The target is a bacterial polymerase nucleotidyl transferase domain-containing protein: MQKKLSSSVKIFYPQYSKEEVLEKIREALPQLSENLPLVLVVLFGSYAKGNFTAFSDIDLLVVYEDPIREDAFKIVKKSIRLRGLEPHVYSLSEFKEMENTISKMIENGVIILDKTK

The starting binder is an antibody Fv: VH: QVQLVQSGAEVKKPGSSVKVSCKASGYTFTDYDISWVRQAPGQGLEYLGIIRIETGFTNYNEKFKGRVTITADKSTSTAYMELSSLRSEDTAVYYCAREKSSDVEVEDPSNVWGQGTMVTVSS VL: DVVMTQSPLSLPVTLGQPASISCRSSQSNKFLQLFISRYWFQQRPGQSPRRLIYEASNRDSGVPDRFSGSGSGTDFTLKISRVEAEDVGVYYCMQTVLFDGTFGQGTKLEIK

Structure prediction before any mutation:
């Protein structure tokens, strides 16, 4: 969305609030769960921190039950129709192999779904 | 009514394998998970792994990865734990336990244990 | 490797008095700590273990209300408000993180 402050300056605002992103993801989860056995879903990056801009990606971790599915990324992209969504999709085994790296990346994330409990 | 009944005691030689069964009754088997825990004589509890009956998904304690296999047969409502390459330190009572699955809303979330199966590994 | 540390390991208690058992997880990753599930088990002499508390503070069905669980992060506690003779046994804490379960060493509760 574009707003004009003066004739020489244009300021772009994000299309979605953090709360709108969370709501849209939560609404998509039932259908996504039908096609991919979800374990963990976490919003991270600038949207989770609240410091996003109009050009920020919507970074989303999606972890699903083993074994590895070749179509997992495609299923996530198809199920969660958000402009700027950047899914990071792992099976549980892949996630655990990289857990130190991934956990640092998502350190300030918002947990949307946790089926490990 | 809810019951987990395990197979009988086993005496095994080092290097062999053991397969313990856990037959469930009194509830919908596919609505729950089954976990496996062991206890060496005079020692504490040690977690082996879990199976989600509905999907067949398994997760194993890393200490036992490569030696433990957990399976289930939905048609007989029976879970199995197989431990291979047995050593004397594997001598223990092996338990199965019912766990509520996080995916499924169930009326009875209670944790139920089998009676235990003694496995003795001796040369 | 995650280690669960229970304190005390031996707990002699007078009948009717309170008892408290603490448990600490060695999980150092602050984000992974959000996935810790916390459990307490009782094992009476000669019996299979029995879960008392799940998800830190929920009593299982049939567990007397004198048992209570509390805690968050890496620290959690089991309290017995008034110890009864039937409470003799070994108490284990347990955590799970992403389906990986770990028990504490156990606390032996005895009547003195």
């Amino acid at each position: 969305m574009q707003k004009k402050l003066s004739s020489s300056v244009k300021i772009f605002y994000p299309q979605y609030s953090k709360e709108e992103v969370l709501e849209k993801i939560r609404e998509a989860l039932p259908q996504l769960s039908e096609n991919l056995p979800l374990v963990l879903v976490v919003l991270f990056g600038s949207y989770a921190k609240g410091n996003f801009t109009a050009f920020s990606d919507i970074d989303l971790l999606v972890v699903y039950e083993d074994p590895i599915r070749e179509d997992a990324f495609k299923i996530v992209k198809k199920s969660i129709r958000l402009r700027g969504l950047e899914p990071h999709v792992y099976s549980l085994s892949e996630f655990k192999e990289m857990e130190n790296t991934i956990s640092k990346m998502i350190e300030n994330g918002v947990i949307i779904l946790d089926k490990t409990k | 009514q809810v019951q987990l009944v395990q197979s009988g005691a086993e005496v095994k030689k080092p290097g062999s394998s053991v397969k313990v069964s856990c037959k469930a009754s009194g509830y919908t088997f596919t609505d729950y998970d089954i976990s496996w825990v062991r206890q060496a004589p005079g020692q504490g509890l040690e977690y082996l792994g879990i199976i989600r009956i509905e999907t067949g998904f398994t997760n194993y304690n890393e200490k036992f990865k490569g030696r433990v296999t957990i399976t289930a047969d939905k048609s007989t409502s029976t879970a199995y734990m197989e431990l291979s390459s047995l050593r004397s330190e594997d001598t223990a009572v092996y338990y199965c336990a019912r766990e509520k699955s996080s995916d499924v809303e169930v009326e009875d979330p209670s944790n139920v244990w089998g009676q235990g199966t003694m496995v003795t590994v001796s040369s | 490797d995650v280690v669960m540390t229970q304190s005390p390991l031996s707990l002699p208690v007078t009948l009717g008095q309170p008892a408290s058992i603490s448990c600490r997880s060695s999980q150092s990753n602050k984000f992974l700590q959000l996935f810790i599930s916390r459990y307490w088990f009782q094992q009476r002499p000669g019996q299979s273990p029995r879960r008392l508390i799940y998800e830190a503070s929920n009593r299982d069905s049939g567990v007397p209300d004198r048992f209570s669980g509390s805690g968050s992060g890496t620290d959690f506690t089991l309290k017995i408000s008034r110890v009864e003779a039937e409470d003799v046994g070994v108490y284990y804490c347990m955590q799970t993180v992403l389906f990986d379960g770990t028990f504490g060493q156990g606390t032996k509760l005895e009547i003195k």

The target site combines a helical face, including Leu92, Phe95, Lys96 and Glu99, with strand residues Val39, Leu40 and Ile111–Asp114. It extends to an acidic loop (Glu65, Asp66) and the tail (Lys115–Lys117). Numbering is sequential along each chain.

All structures and outcomes are computational predictions, not measurements. Each candidate is compared with the baseline, the best design so far, and its mutations carry forward only where stated.

## Candidate 1

Light-chain F31Y, F35D and S37N replace rings that contact target Val42, Ile106, Glu107 and Gly109 (Phe31) and Leu40, Ile111 and Asp114 (Phe35), plus a peripheral serine. In silico, they should lower affinity sharply. The tyrosine makes no steady contact, while the aspartate and asparagine meet target Lys117. The aspartate's salt bridge probably cannot repay the lost hydrophobic packing.

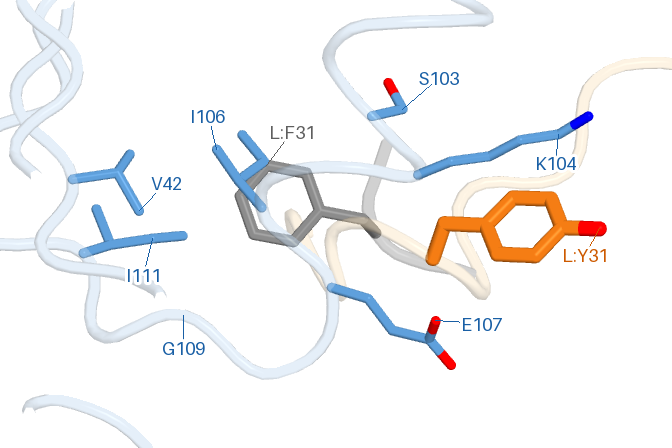
Light-chain F31Y (old side chain gray, new orange) with target Val42, Ile106 and Glu107 (blue). Dashes in these pictures mark polar contacts in a single prediction; the text counts only contacts that most of the models share.

## Candidate 2

Heavy-chain F57Q removes a ring from target Glu65 and Leu92, and light-chain L98T replaces a leucine against target Phe95 and Thr116. The predicted outcome is a loss of affinity. The glutamine hydrogen-bonds to target Asp66, and the threonine to Lys96 and Glu99. Such bonds compete with water and may be worth less than the nonpolar surface given up.

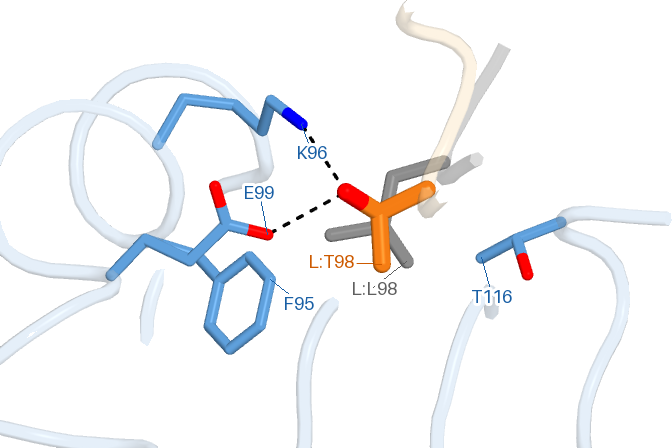
Light-chain L98T with target Phe95, Lys96, Glu99 and Thr116.

## Candidate 3

Heavy-chain T55K replaces a hydrogen-bond partner of target Glu65, while light-chain F31L and L32N alter contacts around target Ile106 and Glu99. Modelled binding is about equivalent to the baseline. The lysine finds no stable partner, but the leucine rests on target Phe95, Ser103 and Ile106, and the asparagine hydrogen-bonds to Glu99. Gains and losses plausibly cancel.

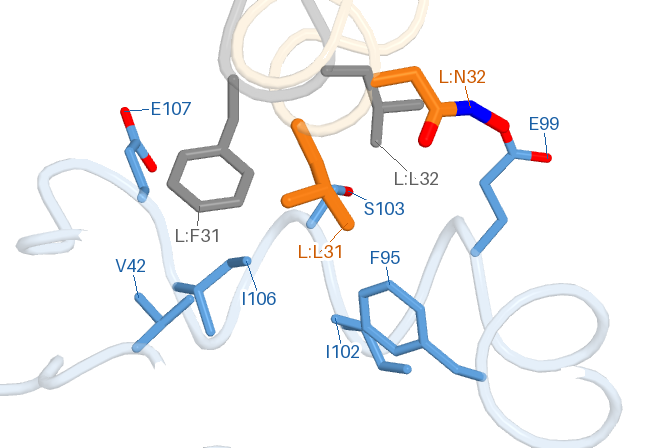
Light-chain F31L and L32N with target Phe95, Glu99 and Ile106.

## Candidate 4

Heavy-chain F57W and N59W and light-chain F35W enlarge residues that contact target Leu92, Lys96 and Leu40, respectively. Once they are made, the computed interaction is severely undermined. The complex cannot be modelled reliably, so crowding by the tryptophans is only a possible explanation.

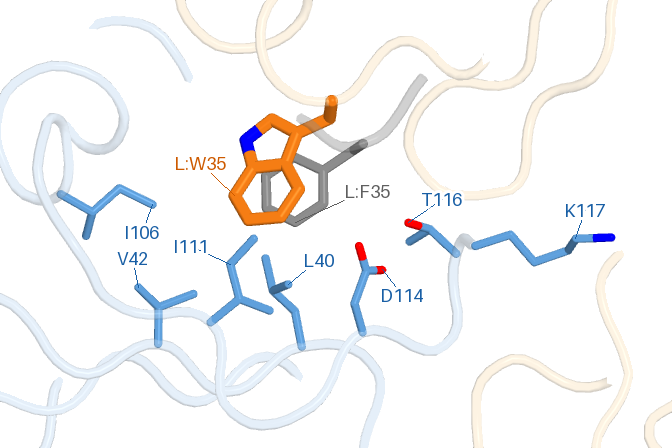
Light-chain F35W with target Leu40, Ile111 and Asp114.

## Candidate 5

Light-chain N29E, I36P and F99W replace a hydrogen-bond partner of target Ser103, an isoleucine grazing Lys117, and a ring against Val39, Leu92 and Thr116. In silico, affinity should fall steeply. No dependable binding geometry emerges. Proline may distort its loop, or tryptophan may overfill the phenylalanine's space.

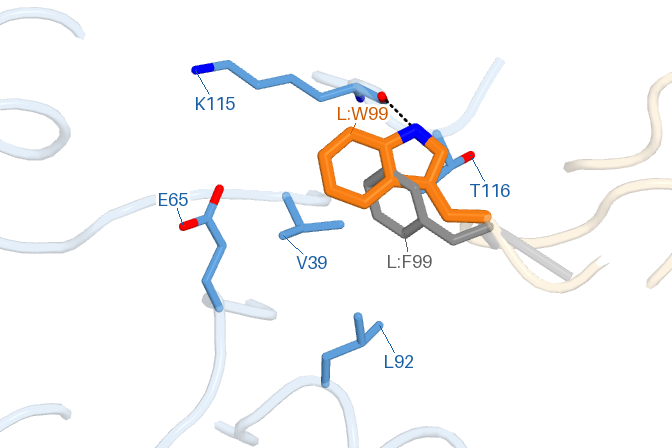
Light-chain F99W with target Val39, Leu92 and Thr116.

## Candidate 6

Heavy-chain F57I and light-chain F31S remove the rings beside target Leu92 and Ile106. The prediction is a large loss of affinity. The binder's placement becomes uncertain, perhaps because aromatic packing is lost on both chains at once.

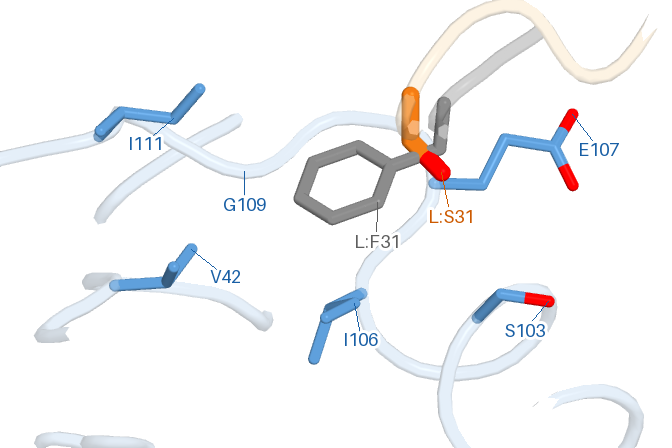
Light-chain F31S, overlaid on the baseline pose, with target Val42 and Ile106.

## Candidate 7

Light-chain I36W and S37D change two residues that only brush target Lys117. Against the baseline, predicted binding is worse. Both replacements stay peripheral, but light-chain Phe31 loses target Val42 and light-chain Phe35 loses target Asp114, suggesting an indirect effect on the loop.

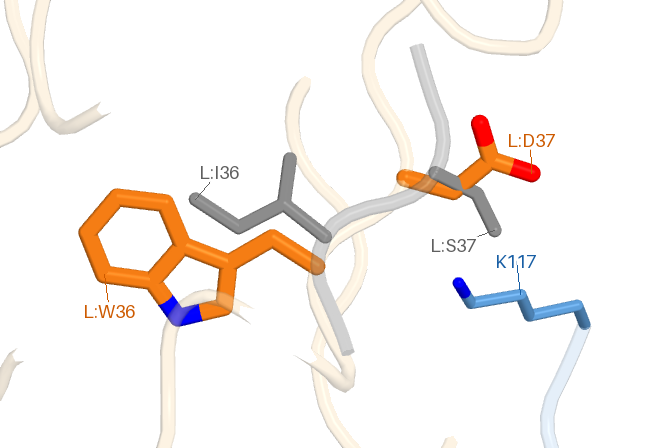
Light-chain I36W and S37D with target Lys117.

## Candidate 8

Heavy-chain S102D replaces a serine hydrogen-bonded to the target tail's backbone. Light-chain L32H and L98Q replace leucines on target Glu99 and Phe95, respectively. With these mutations, the modelled interaction is greatly weakened. No trustworthy structure results, although aspartate cannot donate a hydrogen bond as serine does, and losing both leucines may cost packing.

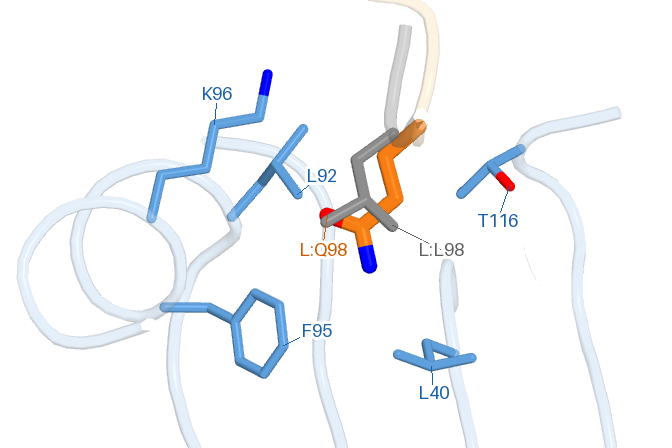
Light-chain L98Q, overlaid on the baseline pose, with target Phe95 and Thr116.

## Candidate 9

Heavy-chain S101V changes a serine with no regular partner, and light-chain L34K replaces a leucine on target Ile111. In silico, the pair should raise affinity, and both join the baseline. The valine lies against target Lys115, while the lysine skims Glu107 and its neighbors. Added packing or a favorable charge near that glutamate could explain the gain.

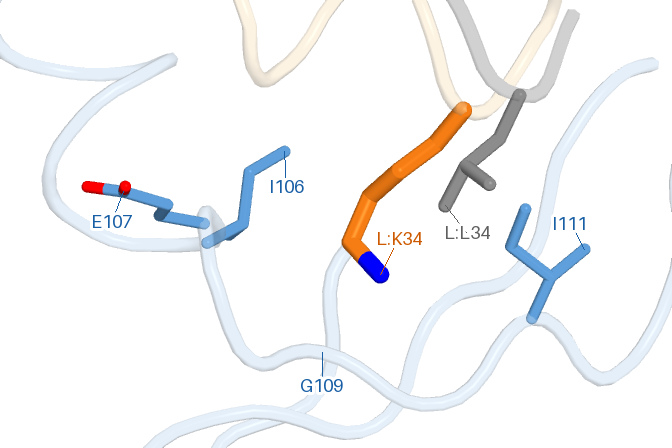
Light-chain L34K with target Ile106, Glu107 and Ile111.

## Candidate 10

Heavy-chain F57Y and D103E extend the ring on target Glu65 and Leu92 and an aspartate now against target Leu113 and Asp114. Light-chain L98F enlarges the leucine on target Phe95. The predicted outcome is a gain of affinity, and all three carry forward. The tyrosine additionally reaches target Asp66, the glutamate Lys115, and the phenylalanine Leu40, Glu99 and Thr116. Broader packing probably helps, though no mutation is isolated.

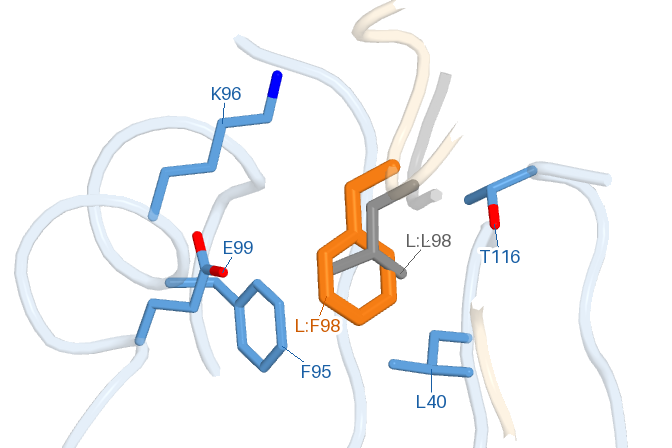
Light-chain L98F with target Leu40, Phe95, Glu99 and Thr116.

## Candidate 11

Heavy-chain Y57F and light-chain F98L trim the residues reaching target Asp66 and Leu40, while light-chain V97H replaces a valine without steady contacts. Computed binding roughly matches the baseline. The histidine hydrogen-bonds to target Glu99, perhaps offsetting the lost contacts with Asp66 and Leu40.

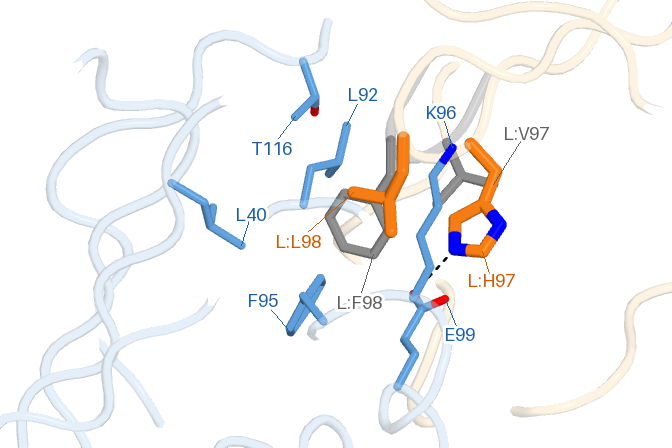
Light-chain F98L and V97H with target Leu40, Phe95 and Glu99.

## Candidate 12

Light-chain V97H and F98L recur with heavy-chain E103D, which shortens a residue lying along target Leu113–Lys115. Once they are made, the predicted interaction is strengthened, and all three enter the baseline. The histidine again bonds to target Glu99, the aspartate keeps a bond to the Asp114 backbone, and heavy-chain Val101 and Val104 regain target Lys115. Comparison with candidate 11 suggests a benefit from heavy-chain Tyr57, Asp103 or both.

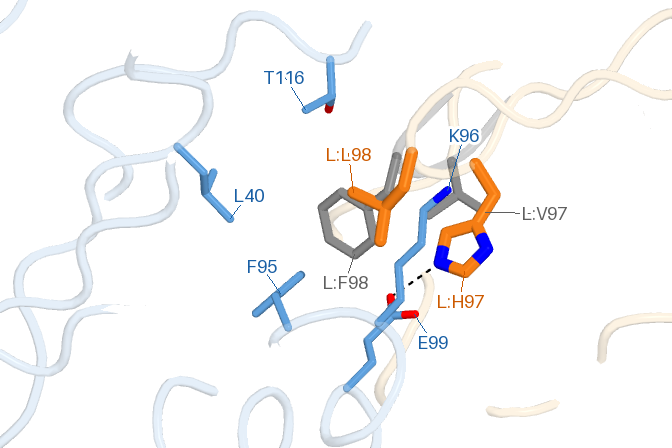
Light-chain F98L and V97H with target Phe95, Lys96 and Glu99.

## Candidate 13

Heavy-chain D103Y replaces the aspartate bonded to target Asp114, and light-chain L32I and H97N change two partners of target Glu99. In silico, affinity should drop sharply. The tyrosine meets target Lys115 and the isoleucine retains Glu99, which the asparagine scarcely reaches. Lost polar contacts with target Asp114, Glu99 and, elsewhere, Glu65 are likely causes.

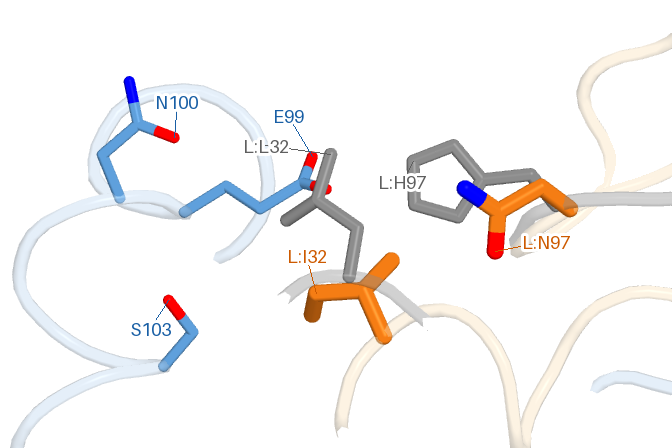
Light-chain L32I and H97N with target Glu99, Asn100 and Ser103.

## Candidate 14

Heavy-chain Y57F trims the ring touching target Asp66, while light-chain S37K and E55D change residues grazing target Lys117. The prediction is essentially no change in affinity. The lysine forms a salt bridge with target Asp114 and hydrogen-bonds to Thr116, whereas the new aspartate has no steady partner. Losing the target Asp66 contact and hydrogen bonds to the Lys117 backbone may cancel these gains.

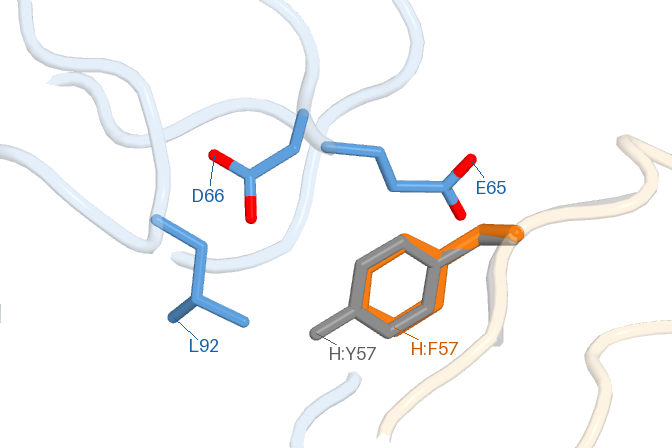
Heavy-chain Y57F with target Glu65, Asp66 and Leu92.

## Candidate 15

Heavy-chain T55V and V104K change partners of target Glu65 and Lys115, and light-chain F99R removes the ring on target Val39, Leu92 and Thr116. Modelled binding is far worse than the baseline. The binder shifts, both mutated heavy-chain residues disengage, and the arginine takes over the salt bridge to target Glu65 from heavy-chain Arg52. Charges probably substitute poorly for the hydrophobic contacts.

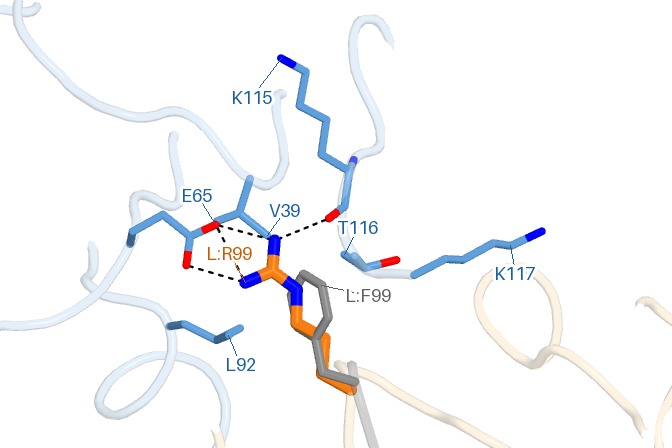
Light-chain F99R with target Val39, Glu65 and Leu92.

## Candidate 16

Heavy-chain Y57F and V101D and light-chain L98F alter residues against target Asp66, Lys115 and Phe95, respectively. With these mutations, the computed interaction is severely weakened. Both rings stay packed, although target Asp66 is released, and the aspartate makes no lasting contact. V101D is the likeliest cause, since the other two are tolerated in different combinations.

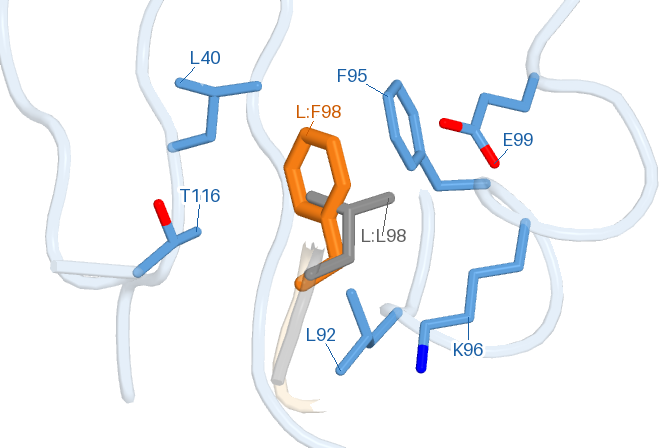
Light-chain L98F with target Leu40, Leu92 and Phe95.

## What the predictions favor

Candidate 12 is the best design, with predicted binding far better than the start: VH: QVQLVQSGAEVKKPGSSVKVSCKASGYTFTDYDISWVRQAPGQGLEYLGIIRIETGYTNYNEKFKGRVTITADKSTSTAYMELSSLRSEDTAVYYCAREKVSDVEVEDPSNVWGQGTMVTVSS VL: DVVMTQSPLSLPVTLGQPASISCRSSQSNKFLQKFISRYWFQQRPGQSPRRLIYEASNRDSGVPDRFSGSGSGTDFTLKISRVEAEDVGVYYCMQTHLFDGTFGQGTKLEIK

It carries heavy-chain F57Y and S101V and light-chain L34K and V97H, and its interface is modelled with confidence.

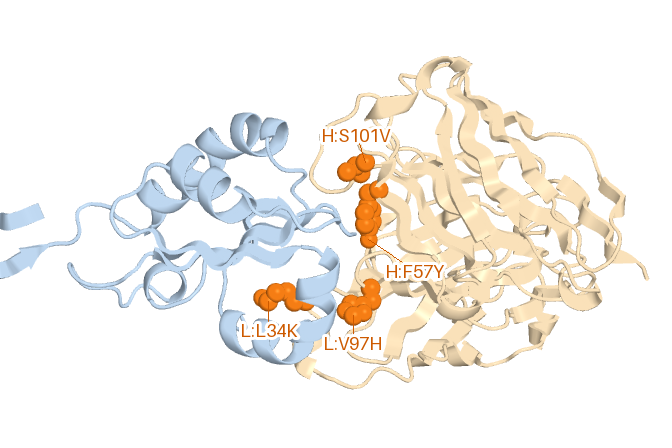
The final complex, with the target pale blue, the binder pale orange and changed side chains as orange spheres.

On the light chain, the predictions favor a hydrophobic center: Phe35 on target Leu40, Phe95 and Ile106; leucine or phenylalanine at 98 on target Phe95; and Phe99 on target Val39, Leu92 and Thr116. Light-chain position 31 appears to suit phenylalanine or leucine. Around this center, light-chain Lys34, His97 and Asp100 supply polar partners for the target's Glu107 backbone, Glu99 and Lys96, respectively.

On the heavy chain, they favor tyrosine or phenylalanine at 57 over target Leu92, with the binder's Arg52 and Thr55 engaging target Glu65. Heavy-chain Val101 and Val104 cover target Lys115, while the short polar heavy-chain Ser102 and Asp103 hydrogen-bond to the nearby target backbone.

The predictions disfavor combinations that put charged or polar residues in the hydrophobic center, add tryptophans, or replace the small heavy-chain residues along the tail with very different chemistry. Because mutations always come in groups, these preferences are inferences, but new salt bridges and hydrogen bonds repeatedly fail to rescue candidates that give up central packing.